Interviewer: The target is a DUF1484 family protein from Enterobacterales: MTDTHATPADSTITIFRDLIASLPFAQLDDIQLCDLGAIAAESVEGLCHGLHYLGDTLQNDVELPQESLSQLGACLNATAHLIPALLEMCEQAERHVRTVTTVSDAPFTTQ

The starting minibinder is: SLEEILEFIESKAKRRVEGSGFSKDFKEAVYAAVMYSTFMTLAEENGLSIEETIKLYKEVQKLIEEFIEELDEEEEN

Designer: All structures and binding effects here come from computation rather than measurement.

Interviewer: The first variant pairs L48I with I64R. Binder loop residue L48 makes a backbone hydrogen bond to target Y53, and I64, in helix 3, rests on target T12. Do these mutations impair binding?

Designer: Yes, predicted binding is severely impaired, so the starting design remains the parent sequence. The variant cannot be placed reliably on the target, leaving no contacts to interpret. A branched side chain may strain the loop, or a charge may be unwelcome near target T12.

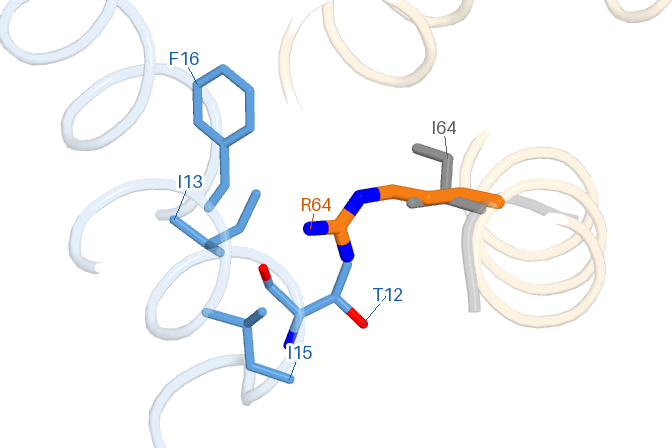
I64R overlaid on the parent's pose, with the old side chain gray, the new one orange, and target T12, I13, I15 and F16 blue. Dashes in these pictures mark polar contacts in a single prediction; only those that persist from model to model count as bonds in the text.

Interviewer: Binder F26, in helix 2, lies against target L23, P24, F25, L28 and L36, while Q61, in helix 3, grazes target D10 and T12. Would F26L with Q61N hurt binding?

Designer: No, likely no real effect, and neither is kept. Leucine still reaches target L23, L28 and L36, and N61 meets target A9. A smaller hydrophobic residue apparently covers enough of this patch.

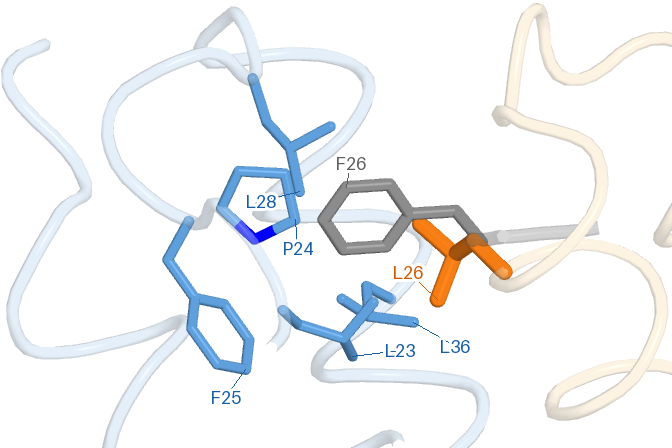
F26L beside target L23, P24, F25, L28 and L36.

Interviewer: F26W enlarges that same ring, and M40Y replaces a helix 2 methionine nestled among target L47, G50, L51 and L54. Would dropping this pair mean missing a better binder?

Designer: No, drop it; predicted binding declines sharply. Tryptophan keeps the phenylalanine's partners. Y40 loses target L51, reaches C75 and hydrogen-bonds to T79, while binder A43 and T53 lose their contacts. The rigid tyrosine may wedge the helices apart, though the tryptophan could also contribute.

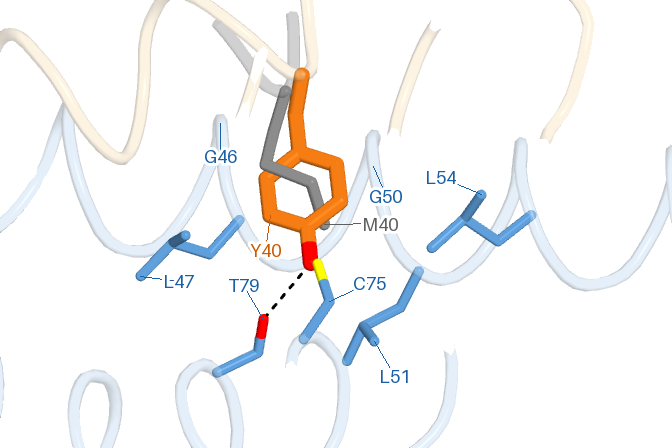
M40Y among target G46, L47, G50, L51, L54, C75 and T79.

Interviewer: Suppose F26I were in that hydrophobic patch, along with V34R in helix 2, where valine skims target I39 and S43. Would this be a poorer binder?

Designer: Yes, a poorer one in the model. R34 contacts target I39 and hydrogen-bonds to S43, but I26 loses target F25 and L36, and binder F22 slips off target L28 and L36. The tolerated leucine keeps target L36 covered, so exposing it may be the cost.

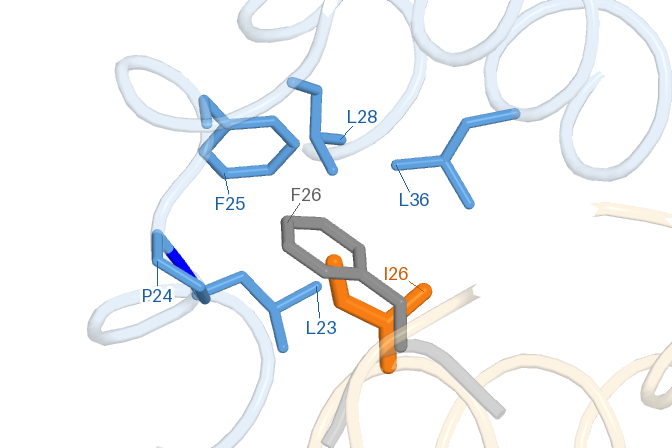
F26I beside target L23, P24, F25, L28 and L36.

Interviewer: Binder A32, in helix 2, touches target F16, and I64 touches target T12. If I introduce A32I and I64V, does binding go down?

Designer: No, predicted binding goes up, and this becomes the parent sequence. I32 spans target T12 and F16, while V64 makes no lasting contact. Binder S37, F39 and I50 also pick up target L47, C75 and L58, respectively. Shifting bulk from helix 3 to helix 2 may seat the binder more snugly, but neither mutation can take the credit alone.

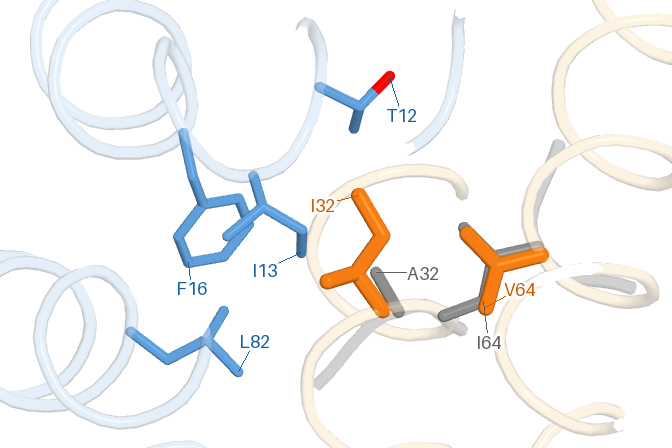
A32I and I64V with target T12, I13, F16 and L82.

Interviewer: Binder L48 has its backbone bond to target Y53, and E65, in helix 3, now lacks a consistent partner. How does L48W with E65F compare with the parent sequence?

Designer: Its predicted affinity matches closely, so the parent stays. W48 retains the backbone bond, which needs no particular side chain, and F65 only brushes target A9 and T12. Neither ring seems to find much surface to bury.

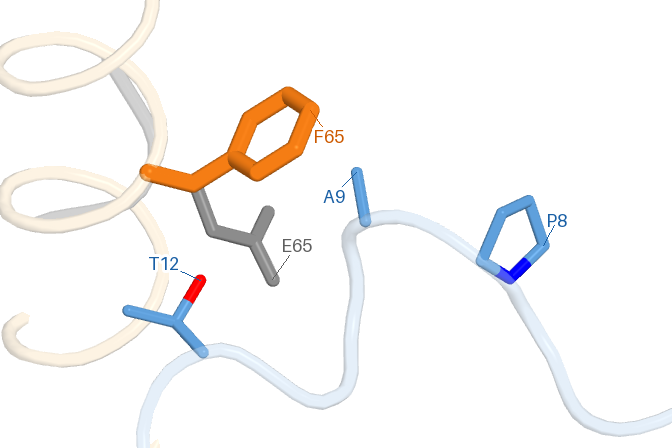
E65F near target P8, A9 and T12.

Interviewer: Binder R16, in helix 1, forms salt bridges with target D35 and E42 and leans on I39. M40 sits among the target's leucines. Does R16I with M40A impair binding?

Designer: Yes, binding is predicted to suffer. I16 loses both salt bridges, A40 reaches only target L47, and binder S20 loses its hydrogen bonds to target Q32 and D35. Lost charge pairing and an underfilled hydrophobic hollow are both plausible causes.

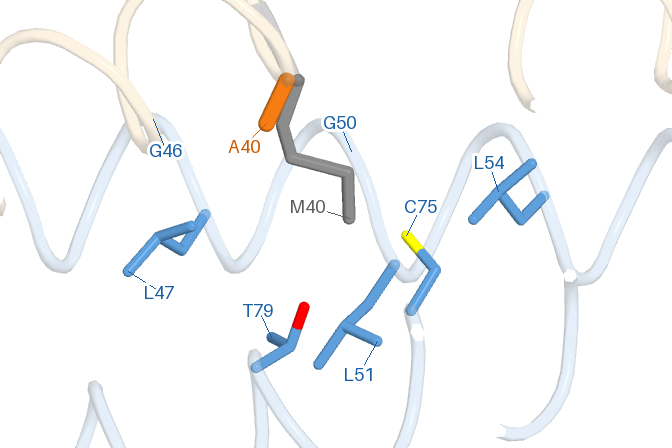
M40A among target G46, L47, G50, L51, L54, C75 and T79.

Interviewer: Binder loop residue F22 contacts target L28, Q32 and L36, and A43, in helix 2, just reaches target Y53. Would F22L with A43W hurt how the binder sticks?

Designer: Yes, it's predicted to hurt. L22 loses target L36. W43 meets target Y53, L54 and C75, but binder M40 loses its hold on that L54. The tryptophan may simply displace existing packing while the shorter leucine leaves a gap.

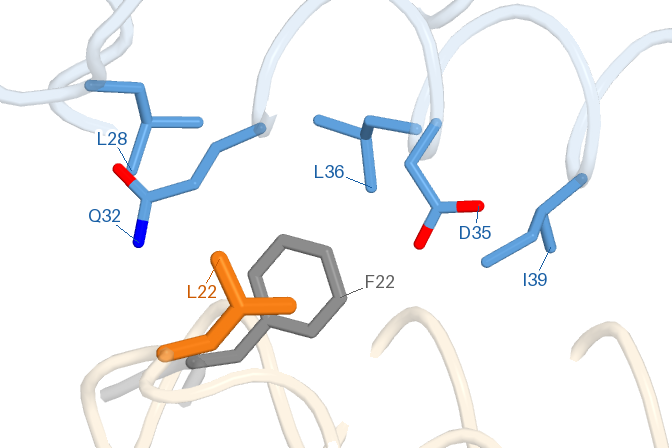
F22L beside target L28, Q32, D35, L36 and I39.

Interviewer: In binder helix 2, E28 grazes target L19 and V30 rests on target I39. Would skipping E28L with V30Y mean missing a better binder?

Designer: No, skip it; modelled binding declines. The new leucine contacts target L19, and Y30 lies against target D35, L36 and I39, hydrogen-bonding to D35. However, binder S20 loses target D35, and R16 loses target I39. The large ring may crowd neighbors that already serve this site.

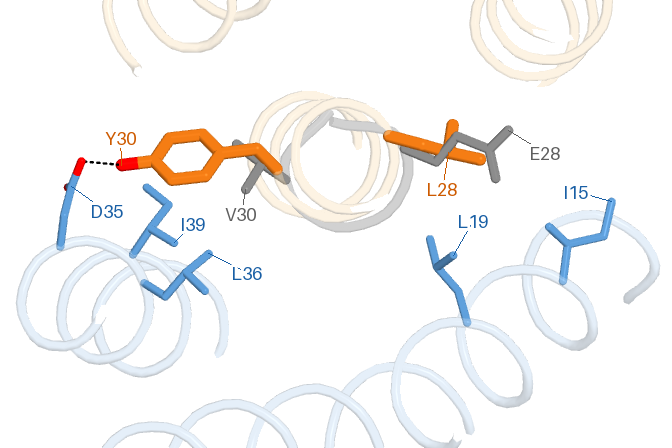
V30Y and E28L with target I15, L19, D35, L36 and I39.

Interviewer: Suppose L48P and Q61E were present, changing the loop residue bonded to target Y53 and a glutamine that now skims target A9. Would the binder be poorer?

Designer: Yes, it is expected to be poorer. P48 keeps its backbone bond, but neighboring G47 loses its own to target Y53, and E61 finds no stable partner. Binder M40 and I50 also lose some packing. Proline's restricted backbone may distort the loop, although the added charge could matter too.

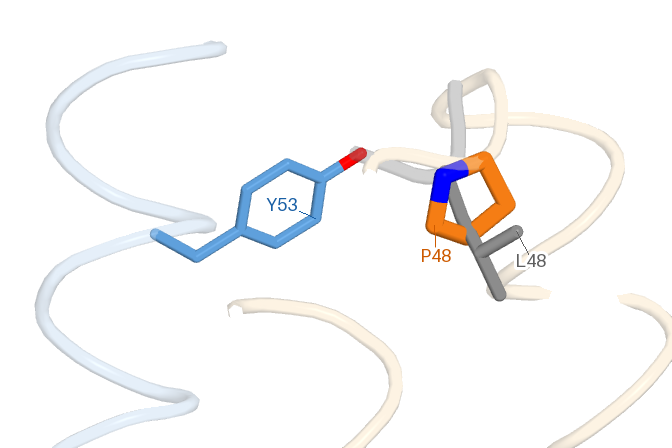
L48P beside target Y53.

Interviewer: R16M replaces the arginine bridging target D35 and E42, and Q61M replaces that glutamine near target A9. If I introduce both, does binding go down?

Designer: Yes, it drops in the prediction. M16 still touches target I39, and M61 settles against target A9 and T12, but the salt bridges are gone. Both variants that remove binder R16 fare worse, suggesting that its charge matters beside this acidic pair.

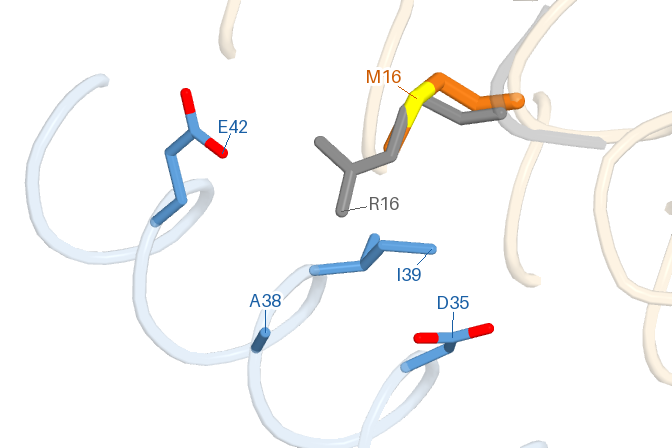
R16M near target D35, A38, I39 and E42.

Interviewer: Binder Y36, in helix 2, contacts target I13 and L82, and K58, in helix 3, brushes target Q71. How does Y36Q with K58R compare with the parent sequence?

Designer: It falls short in predicted affinity. Q36 keeps target L82 and trades I13 for L47, while R58 lies against target Q71. A polar amide probably suits these hydrophobic surroundings less well than an aromatic ring, though the pair doesn't isolate that effect.

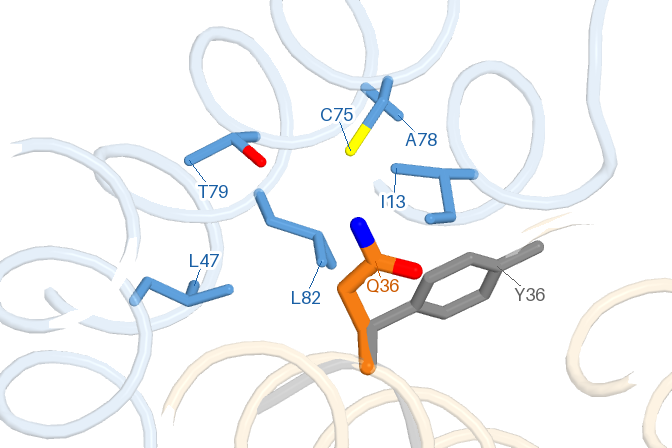
Y36Q among target I13, L47, C75, A78, T79 and L82.

Interviewer: Binder E44, in helix 2, leans on target Y53. Y57, in helix 3, contacts target A74 and C75 and hydrogen-bonds to the A74 backbone. Does E44K with Y57F impair binding?

Designer: No, predicted binding is left intact, and the parent stays. K44 touches target H49 and Y53. F57 gives up the hydrogen bond but keeps the packing and adds target A78, so the ring seems more important than its hydroxyl.

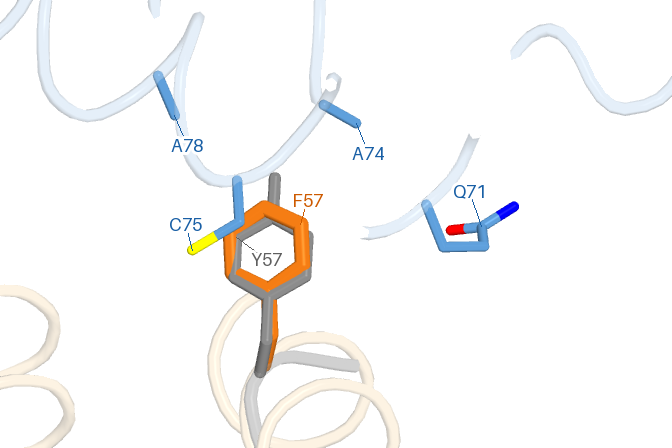
Y57F beside target Q71, A74, C75 and A78.

Interviewer: Would E44S with K58E hurt, shortening the side chain on target Y53 and reversing the charge beside target Q71?

Designer: No, the model shows no real effect, and neither is carried forward. S44 still touches target Y53, and E58 hydrogen-bonds to target Q71, while binder I50 and T53 lose some packing. Neither mutated position appears to need a particular charge.

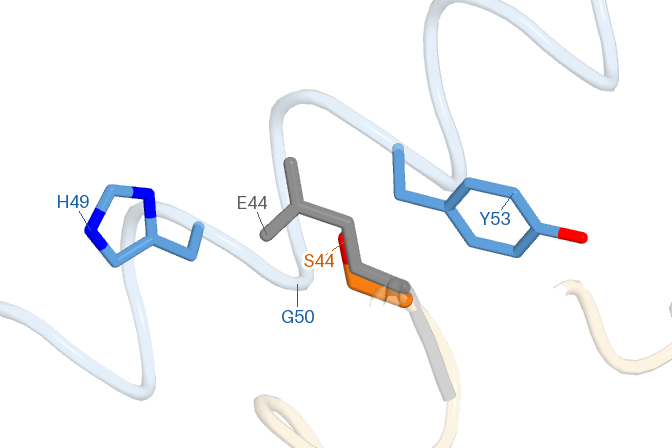
E44S near target H49, G50 and Y53.

Interviewer: Binder E28 lightly meets target L19, and I32 spans target T12 and F16. I'm tempted to drop E28R with I32L. Would I miss a better binder?

Designer: No, it is predicted to bind about the same. R28 still only grazes target L19. L32 keeps target T12 and F16 and adds L82, though some packing fades elsewhere. Either hydrophobic isomer seems to fill this space.

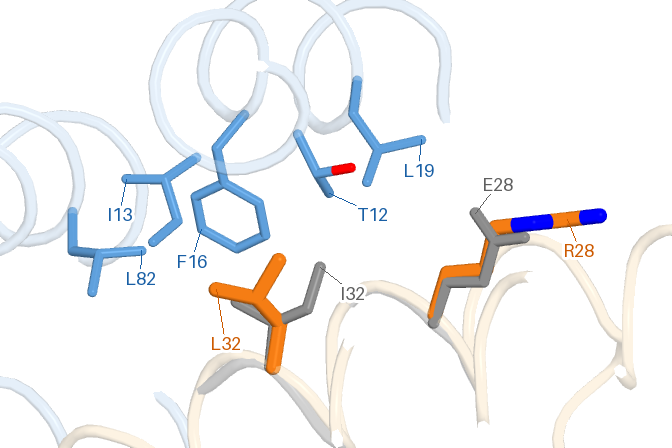
I32L and E28R with target T12, I13, F16, L19 and L82.

Interviewer: Suppose F22Y and E44A were present, changing the loop ring on target L28, Q32 and L36 and the glutamate on target Y53. Would this be a poorer binder?

Designer: No, a better one by prediction, and it becomes the parent sequence. Y22 stays against target L28 and L36 while hydrogen-bonding to D35 and the backbone of Q32 and L36. A44 touches target H49 and Y53. A hydroxyl anchoring the ring at the patch's polar edge is a plausible explanation, but the alanine may contribute.

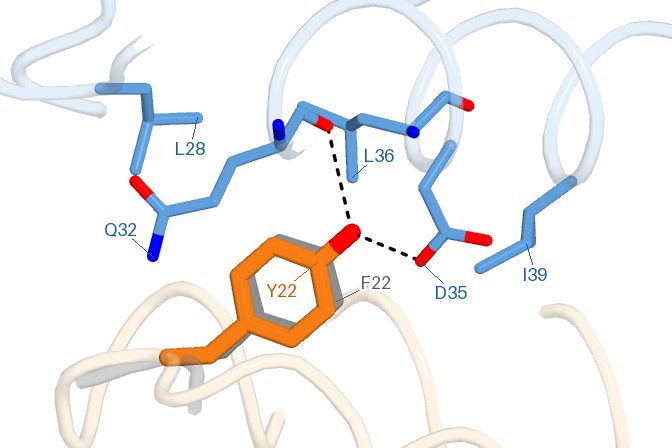
F22Y beside target L28, Q32, D35, L36 and I39.

Interviewer: Binder F39, in helix 2, touches target C75, and E51, in helix 3, hydrogen-bonds to target S68. If I introduce F39L and E51L, does binding go down?

Designer: No, computed binding holds steady, and the parent is retained. L39 loses steady contact, while the leucine at 51 exchanges the hydrogen bond for packing against target L64. These interactions may be minor, or the changes may offset each other.

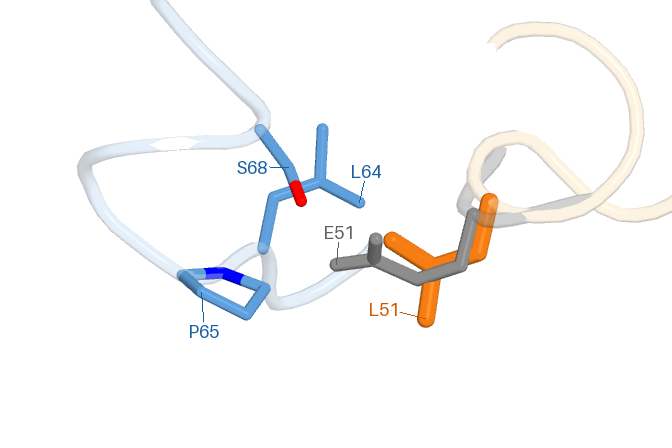
E51L near target L64, P65 and S68.

Interviewer: Which design is best overall?

Designer: The one carrying F22Y, A32I, E44A and I64V, which is predicted to bind far better than the start: SLEEILEFIESKAKRRVEGSGYSKDFKEAVYIAVMYSTFMTLAAENGLSIEETIKLYKEVQKLVEEFIEELDEEEEN

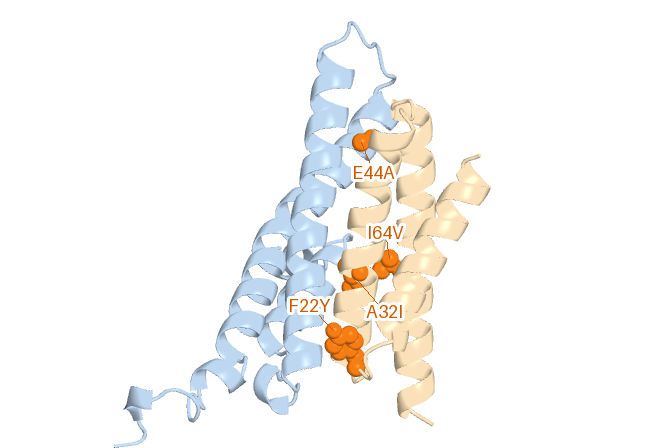
The final complex, with the target pale blue, the binder pale orange and the side chains that differ from the start as orange spheres.

Interviewer: What does this target want from a binder?

Designer: The predictions favor well-fitted hydrophobic side chains with polar anchors alongside, though paired mutations make each assignment an inference. On the binder, that means leucine or phenylalanine at 26, isoleucine or leucine at 32 alongside valine at 64, rings at 36 and 57, and a flexible methionine at 40. Binder I50 and I54 extend the packing along helix 3.

The favored anchors are arginine at 16 for target D35 and E42, tyrosine at 22 for the edge around target Q32 and D35, and a loop at 47 and 48 whose backbone reaches target Y53. Binder S20 and S37 add hydrogen bonds, and positions 44 and 58 appear tolerant.

The predictions argue against neutralizing binder 16, shrinking 22 or 40, and placing glutamine at 36, proline or isoleucine at 48, or arginine at 64. They also disfavor big rings at 30, 40 and 43, where new contacts come with the loss of existing ones.